Side-chain fit in a minibinder against a bacterial aldehyde-activating protein

A tryptophan in a surface loop was the most distinctive residue of the site on the target, a bacterial aldehyde-activating protein. The site also took in charged loop residues and a stretch of largely nonpolar strands. An 84-residue helical minibinder was varied against it, with each trial built on the best design so far, called the current lead. All structures and binding effects described here were computed, not measured.

Target sequence: MTVVLTGGCACGAIRYECEAKPVVMLNCHCRDCQRSSGGAFAPLVVVQADHFCLRQGVPKYFVSVADSGNTVRRGFCAECGSPLFMSSAALPGYIALKAGSLDDPTLFRPAADLWTHSAQCWDSMNPILPKYEYEPGHPQQKVPEHA

Starting binder sequence: SMTFQEAMQKLKDILEDFKEKVAKLKTAEERNALGMKYFKKAQAVLNRFKSENPDDEEGTDEVEMQVFMTAIQMTDVMERLNKQ

Folding the sequences together gives this model.
Amino acid sequence: MTVVLTGGCACGAIRYECEAKPVVMLNCHCRDCQRSSGGAFAPLVVVQADHFCLRQGVPKYFVSVADSGNTVRRGFCAECGSPLFMSSAALPGYIALKAGSLDDPTLFRPAADLWTHSAQCWDSMNPILPKYEYEPGHPQQKVPEHA
Amino acid sequence: SMTFQEAMQKLKDILEDFKEKVAKLKTAEERNALGMKYFKKAQAVLNRFKSENPDDEEGTDEVEMQVFMTAIQMTDVMERLNKQ
């Protein structure tokens, strides 16, 4: 098995590895991701959970119920507060890594911005990326400029 | 063998069928159960495409990405219904 990704928290107490390439990379602009990341969005690297390994330390988890009704688990370092990863009961078998927790964050190349309807006005998004206000793959039709 | 275009169409059909059926449900618990059932349907499309196209890594990666995106879309629909 070849390690493809490595990362951890700021203080070094928690270390992880992943042995497969990411499934997809995304920016999530929902309010829960804003709060849990402390910024405009969560930069997420999605991997298959069976290729993810904690190599050092034990994260603390905050467990909540999303507006969808699904349980979401968010892992962070209890020593330094670094947000590290999350998972949802709606997406069994996948885990999302916070791109800022990667040892090499230049690997992060998001394919889309999700949940942009809740994005803050100070969220400076890359205009080239596909935007999904509510449903990925269903872009909002622009209102005609003249009727 | 299932082609890439057929796989993408099946994922689209799964999402549309989910949207129609989930709108008839009354509780978040029922909606989540339907979501799990339809996520398994989407995963089955990926598993079939992979098994029938073992040399097409690029196509398999794209189908898997779309399975994940389909699941995200289903979650978004459920959130909207729960807020109504």
């Amino acid at each position: 098995m070849t390690v493809v990704l490595t990362g951890g928290c700021a203080c070094g107490a928690i270390r992880y590895e992943c042995e497969a390439k990411p499934v997809v990379m995304l920016n999530c602009h929902c309010r829960d991701c804003q709060r849990s990341s402390g910024g405009a969005f969560a930069p997420l690297v999605v991997v298959q959970a069976d290729h993810f390994c904690l190599r050092q330390g034990v994260p603390k988890y905050f467990v909540s119920v999303a507006d969808s009704g699904n349980t979401v688990r968010r892992g962070f370092c209890a020593e330094c507060g670094s947000p590290l990863f999350m998972s949802s009961a709606a997406l069994p078998g996948y885990i999302a890594l916070k791109a800022g927790s990667l040892d090499d964050p230049t690997l992060f190349r998001p394919a889309a911005d999700l949940w942009t309807h809740s994005a803050q006005c100070w969220d400076s998004m890359n205009p080239i990326l596909p935007k999904y206000e509510y449903e990925p793959g269903h872009p909002q039709q622009k209102v005609p400029e003249h009727a | 063998s299932m082609t890439f275009q057929e796989a993408m169409q099946k994922l689209k059909d799964i999402l549309e069928d989910f949207k129609e059926k989930v709108a008839k449900l009354k509780t978040a618990e029922e909606r989540n159960a339907l979501g799990m059932k339809y996520f398994k349907k989407a995963q089955a499309v990926l598993n079939r495409f992979k098994s029938e196209n073992p040399d097409d890594e690029e196509g398999t990666d794209e189908v898997e990405m779309q399975v994940f995106m389909t699941a995200i879309q289903m979650t978004d629909v459920m959130e909207r219904l729960n807020k109504q």

The starting binder met the target mainly through its third helix. Early in that helix, binder residues D61, E64 and F68 faced the region around target K21, V24 and Y94. Farther along, binder D76 lay against the target's loop tryptophan, W115, and the end of the helix reached target D67 and S68.

In trial 1, the replacement F68V made predicted binding much stronger. The phenylalanine had rested against target V24, V46, L91 and Y94, whereas the valine kept only L91 and Y94. Elsewhere, binder E64 settled against target Q48 and Y94 and binder I72 reached target L114, although binder N32 lost its hydrogen bond to target N70. The smaller side chain probably let the helix sit more snugly. This variant became the current lead.

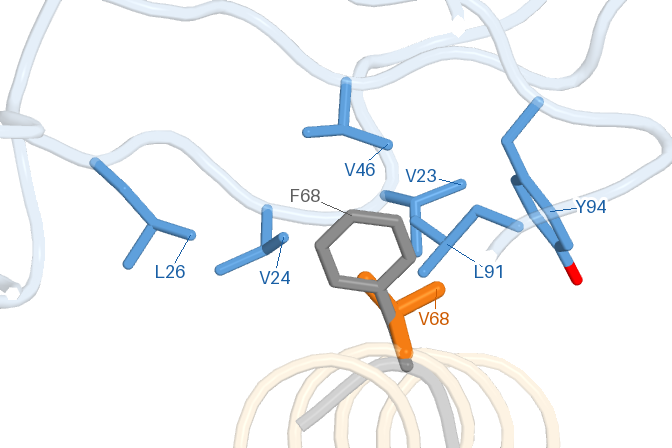
Binder replacement F68V, with the old side chain in gray, the new one in orange, and target residues including V24, V46, L91 and Y94 in blue. In every panel, a dashed line is a polar contact in that particular model; the text goes by what most predictions agree on, which may be fewer bonds.

Trial 2 introduced N32K+M78V, and predicted binding was stronger again. In the second helix, the lysine preserved the asparagine's hydrogen bond to the backbone of target G69 and also lay along N70. In the third, the valine sat against target S68, which the methionine had only grazed, while binder N82 lost its hydrogen bond to the S68 backbone. Closer packing may explain the gain, but neither replacement was tested alone. Both were carried forward.

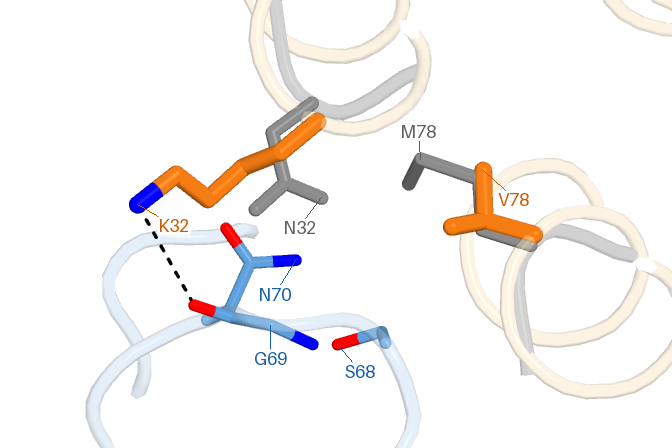
Binder replacements N32K+M78V beside target S68, G69 and N70.

With E64S in trial 3, predicted binding became much weaker. The glutamate had lain against target V23 and formed hydrogen bonds with Q48 and Y94, but the serine merely brushed V23 and V24. The binder shifted, losing contacts as far away as target G69, W115 and Y134. Serine was presumably too short to reach the partners that held the helix in place, and the current lead was kept.

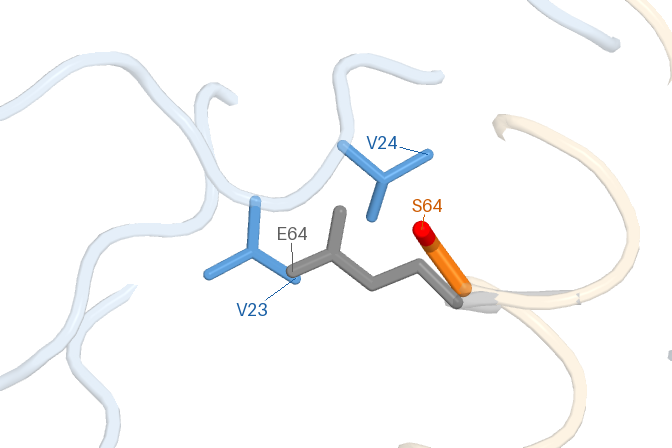
E64S near target V23 and V24, with the earlier binder superimposed on the new pose.

Trial 4, D76W, left predicted binding about the same. The aspartate had touched target W115 and Y134 and accepted a hydrogen bond from the backbone of E135. The tryptophan gave up that bond and spread across target L114, W115, Y134, E135 and P136. Its broader contact may have been offset by the lost bond and the difficulty of fitting a rigid ring. It was not retained.

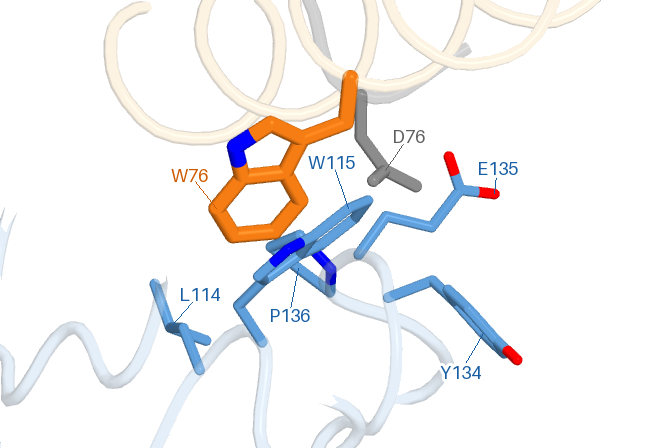
D76W among target L114, W115, Y134, E135 and P136.

N82K, in trial 5, weakened predicted binding. The asparagine near the binder's end had formed a hydrogen bond with the backbone of target D67, while the lysine simply leaned on that residue. Binder K32 also lost its bond to target G69, and binder K83 lost close contact with D67. A short amide apparently suited this loop better than another positive charge, so the asparagine stayed.

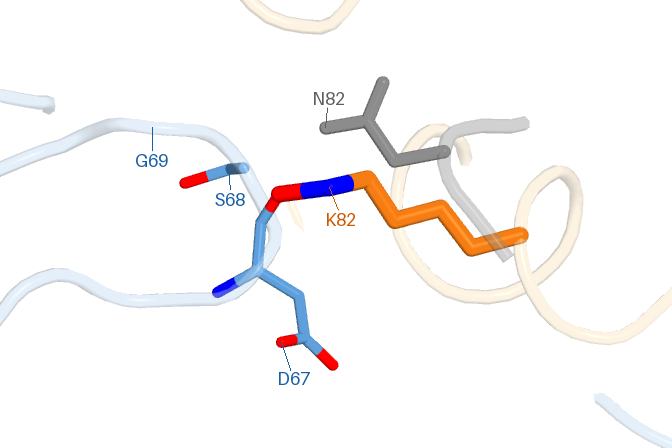
N82K next to target D67, S68 and G69.

Trial 6 tested E64I, for which predicted binding was much weaker. The variant could not be placed reliably on the target, so its contacts were unknown. Isoleucine's side chain cannot form the hydrogen bonds that glutamate made with target Q48 and Y94, which was a likely cause. The current lead stood.

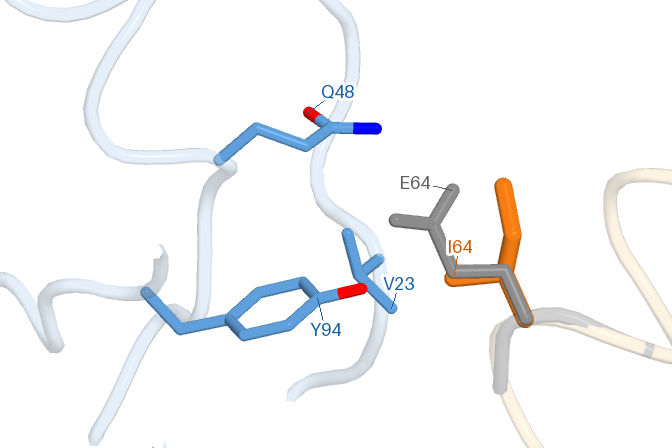
E64I superimposed on the earlier design's pose, beside target V23, Q48 and Y94.

The pair V68W+T75N in trial 7 gave much weaker predicted binding. The tryptophan added target V24, L26 and V46 to the valine's partners, and the asparagine formed hydrogen bonds with target S68 and N70, which the threonine had scarcely reached. However, binder M69, I72 and D76 lost contact with target L26, L114 and Y134, respectively. A large ring at position 68 may have propped the helix away, consistent with trial 1, though the two replacements were not separated. Neither was kept.

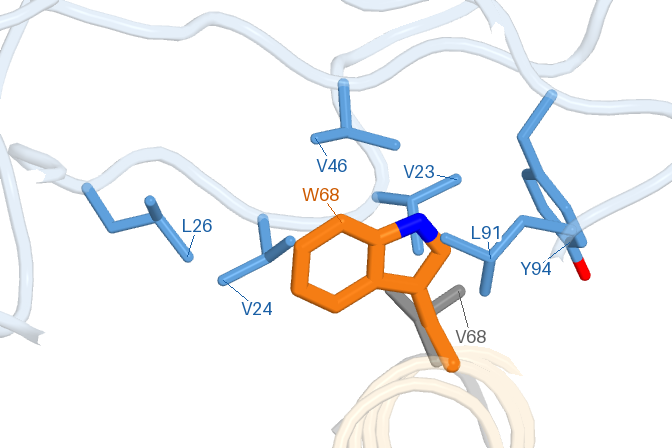
V68W among target V23, V24, L26, V46, L91 and Y94.

In trial 8, D61Y greatly weakened predicted binding. The aspartate, early in the third helix, had formed a salt bridge with target K21. No dependable arrangement of the complex emerged with tyrosine, so contacts could not settle the cause, but the bulky ring may have been hard to accommodate. The variant was set aside.

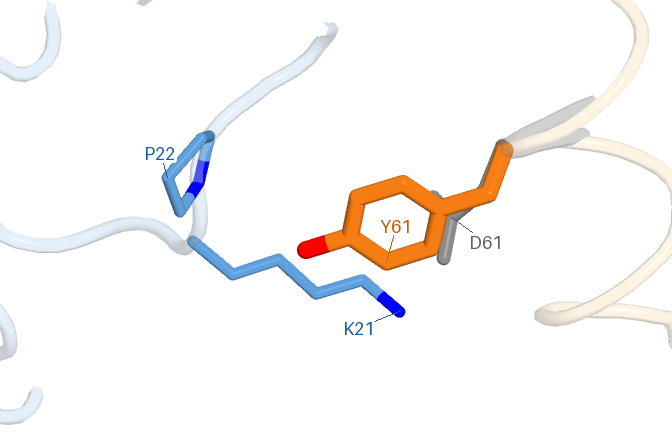
D61Y overlaid on the earlier design's pose, near target K21 and P22.

Trial 9 brought D76M and stronger predicted binding. The methionine gave up the aspartate's backbone hydrogen bond and nestled among target L114, W115, Y134 and E135. Binder T75 and R80 gained contacts with target W115 and H138, respectively, and K19 in the binder's first helix formed a hydrogen bond with the backbone of target P136. Since tryptophan had covered similar ground without benefit, a flexible nonpolar chain seemed the better match. This variant became the current lead.

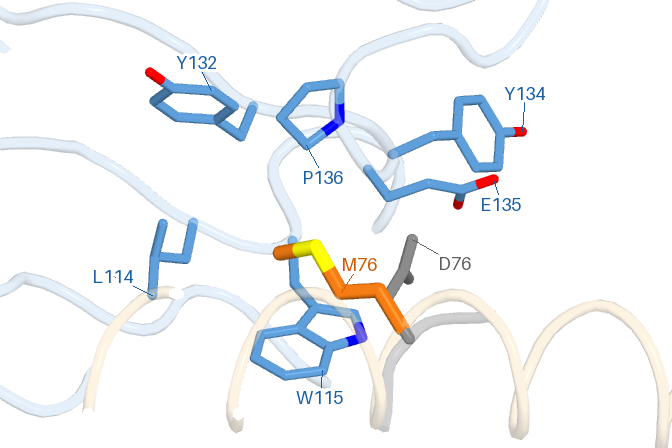
D76M with target L114, W115, Y132, Y134, E135 and P136.

When trial 10 introduced E64F, predicted binding was much weaker. As with isoleucine, the binder found no trustworthy placement. A nonpolar ring was apparently no substitute for the glutamate's hydrogen bonds to target Q48 and Y94, and the glutamate remained.

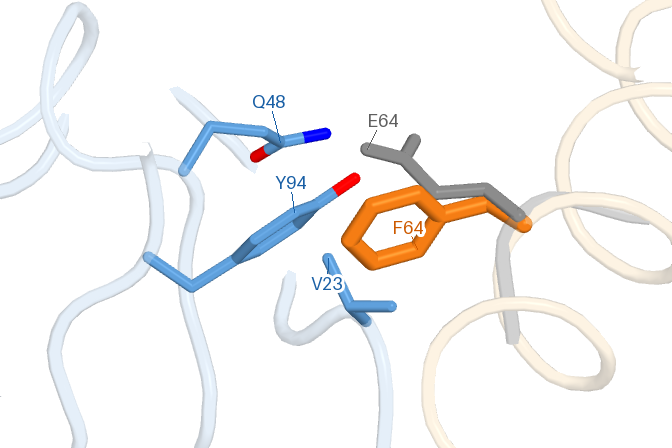
E64F placed on the earlier design's pose, with target V23, Q48 and Y94.

Trial 11 combined D61S+K83R, with little change in predicted binding. The serine lost the salt bridge to target K21 and made no lasting contact. The arginine kept the lysine's salt bridge to target D67 and added a hydrogen bond to Y134. Either the K21 bridge mattered little or the arginine made up for it. The pair was not adopted.

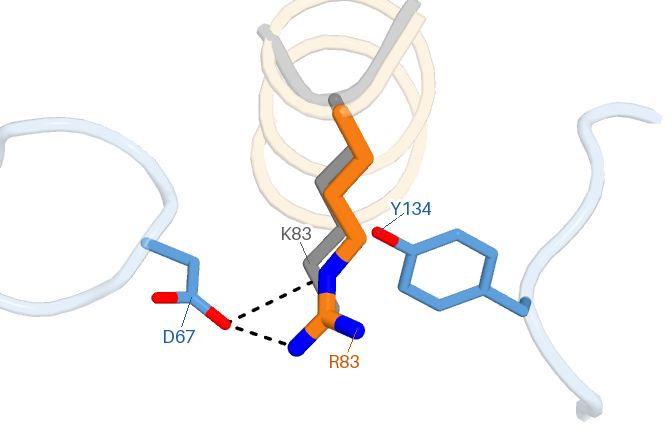
K83R beside target D67 and Y134.

After Q43M in trial 12, predicted binding was essentially unchanged. In the second helix, the glutamine had only skimmed target P92, and the methionine was similarly peripheral to Y94. The position probably lay too far out for this change to matter, and the current lead was kept.

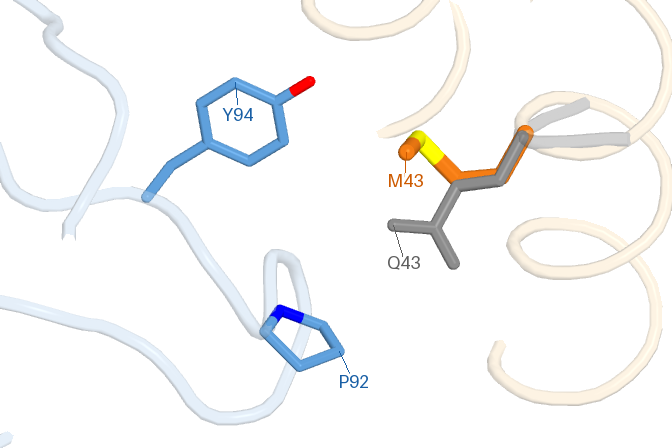
Q43M near target P92 and Y94.

Trial 13, V77E, made no appreciable difference to predicted binding. The valine had touched target E135, whereas the glutamate lay against P136. Binder Q73 gained contact with target Y132, but binder M76 lost contact with target E135, and binder R80 lost its salt bridge there and its contact with H138. These rearrangements seemed to cost little overall. The valine stayed.

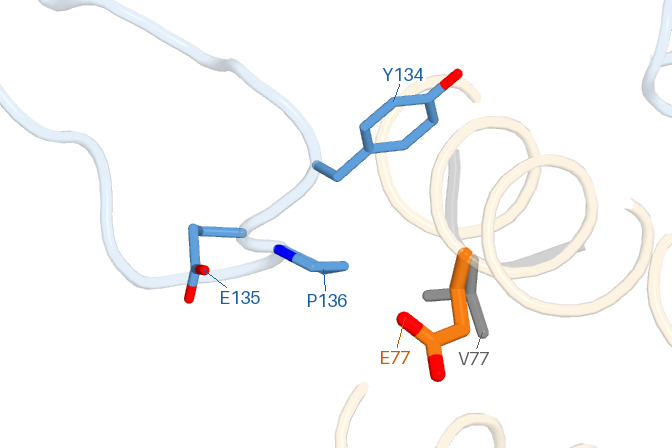
V77E alongside target Y134, E135 and P136.

With M65I+Q73L in trial 14, predicted binding held about level. The isoleucine kept the methionine's contact with target V24 and added V23, while the leucine kept the glutamine's contact with target P136 and added Y132. Binder K19 lost its backbone hydrogen bond, and binder M76 and V77 drew away from target E135. Gains and losses may have cancelled, and neither replacement was carried forward.

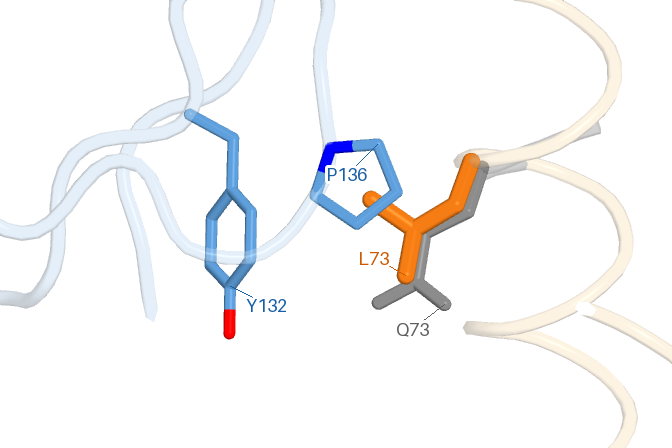
Q73L next to target Y132 and P136.

Trial 15 tested K83R alone and left predicted binding much as it was. Arginine preserved the salt bridge to target D67, this time without bonding to Y134. Either basic residue seemed adequate, which also suggested that losing binder D61 had cost little in trial 11. The lysine was retained.

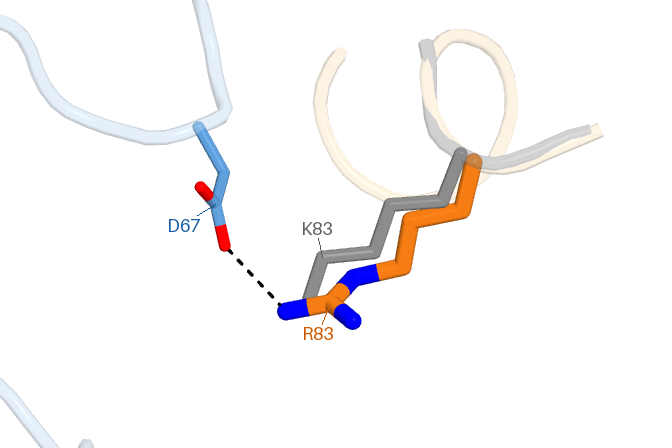
K83R with target D67.

In trial 16, E79Q produced no clear change in predicted binding. The glutamate had sat close to the like charge of target D67. Glutamine removed that charge while keeping the contacts with target D67 and S68 and the hydrogen bond to W115, though binder M76 lost contact with target Y134. Any relief of repulsion was apparently small or offset, and the current lead stood.

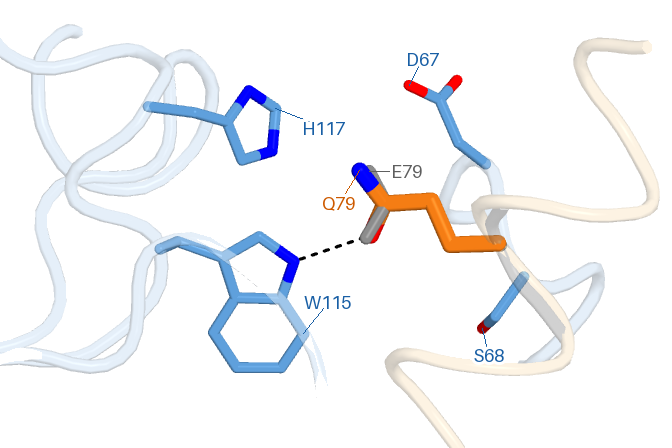
E79Q among target D67, S68, W115 and H117.

The best design overall was that of trial 9, which carried N32K+F68V+D76M+M78V. Its predicted binding was much stronger than that of the starting design, and its interface was modelled with confidence.

Final binder sequence: SMTFQEAMQKLKDILEDFKEKVAKLKTAEERKALGMKYFKKAQAVLNRFKSENPDDEEGTDEVEMQVVMTAIQMTMVVERLNKQ

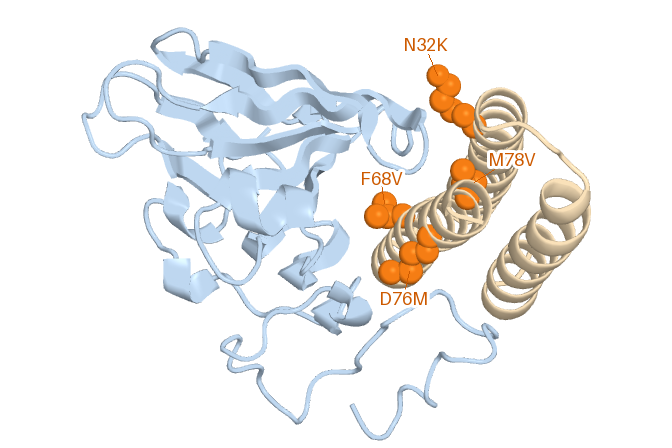
The whole final complex, with the target in pale blue, the binder in pale orange and the side chains that differ from the start as orange spheres.

Taken together, the predictions favored a helix held by both polar and nonpolar contacts. They called for glutamate at binder position 64, within hydrogen-bonding reach of target Q48 and Y94, a compact nonpolar residue at 68 against target L91 and Y94, and a flexible methionine at 76 beside target L114, W115 and Y134. Along target D67 to N70, they preferred asparagine at binder position 82 and, as a pair, lysine at 32 with valine at 78. Binder positions 43, 65, 73, 77, 79 and 83 tolerated the replacements tried without benefit. The choices to avoid, on these predictions, were a short or nonpolar residue at 64, lysine at 82, and bulky aromatic rings at 61 or 68, even where a ring touched more of the target.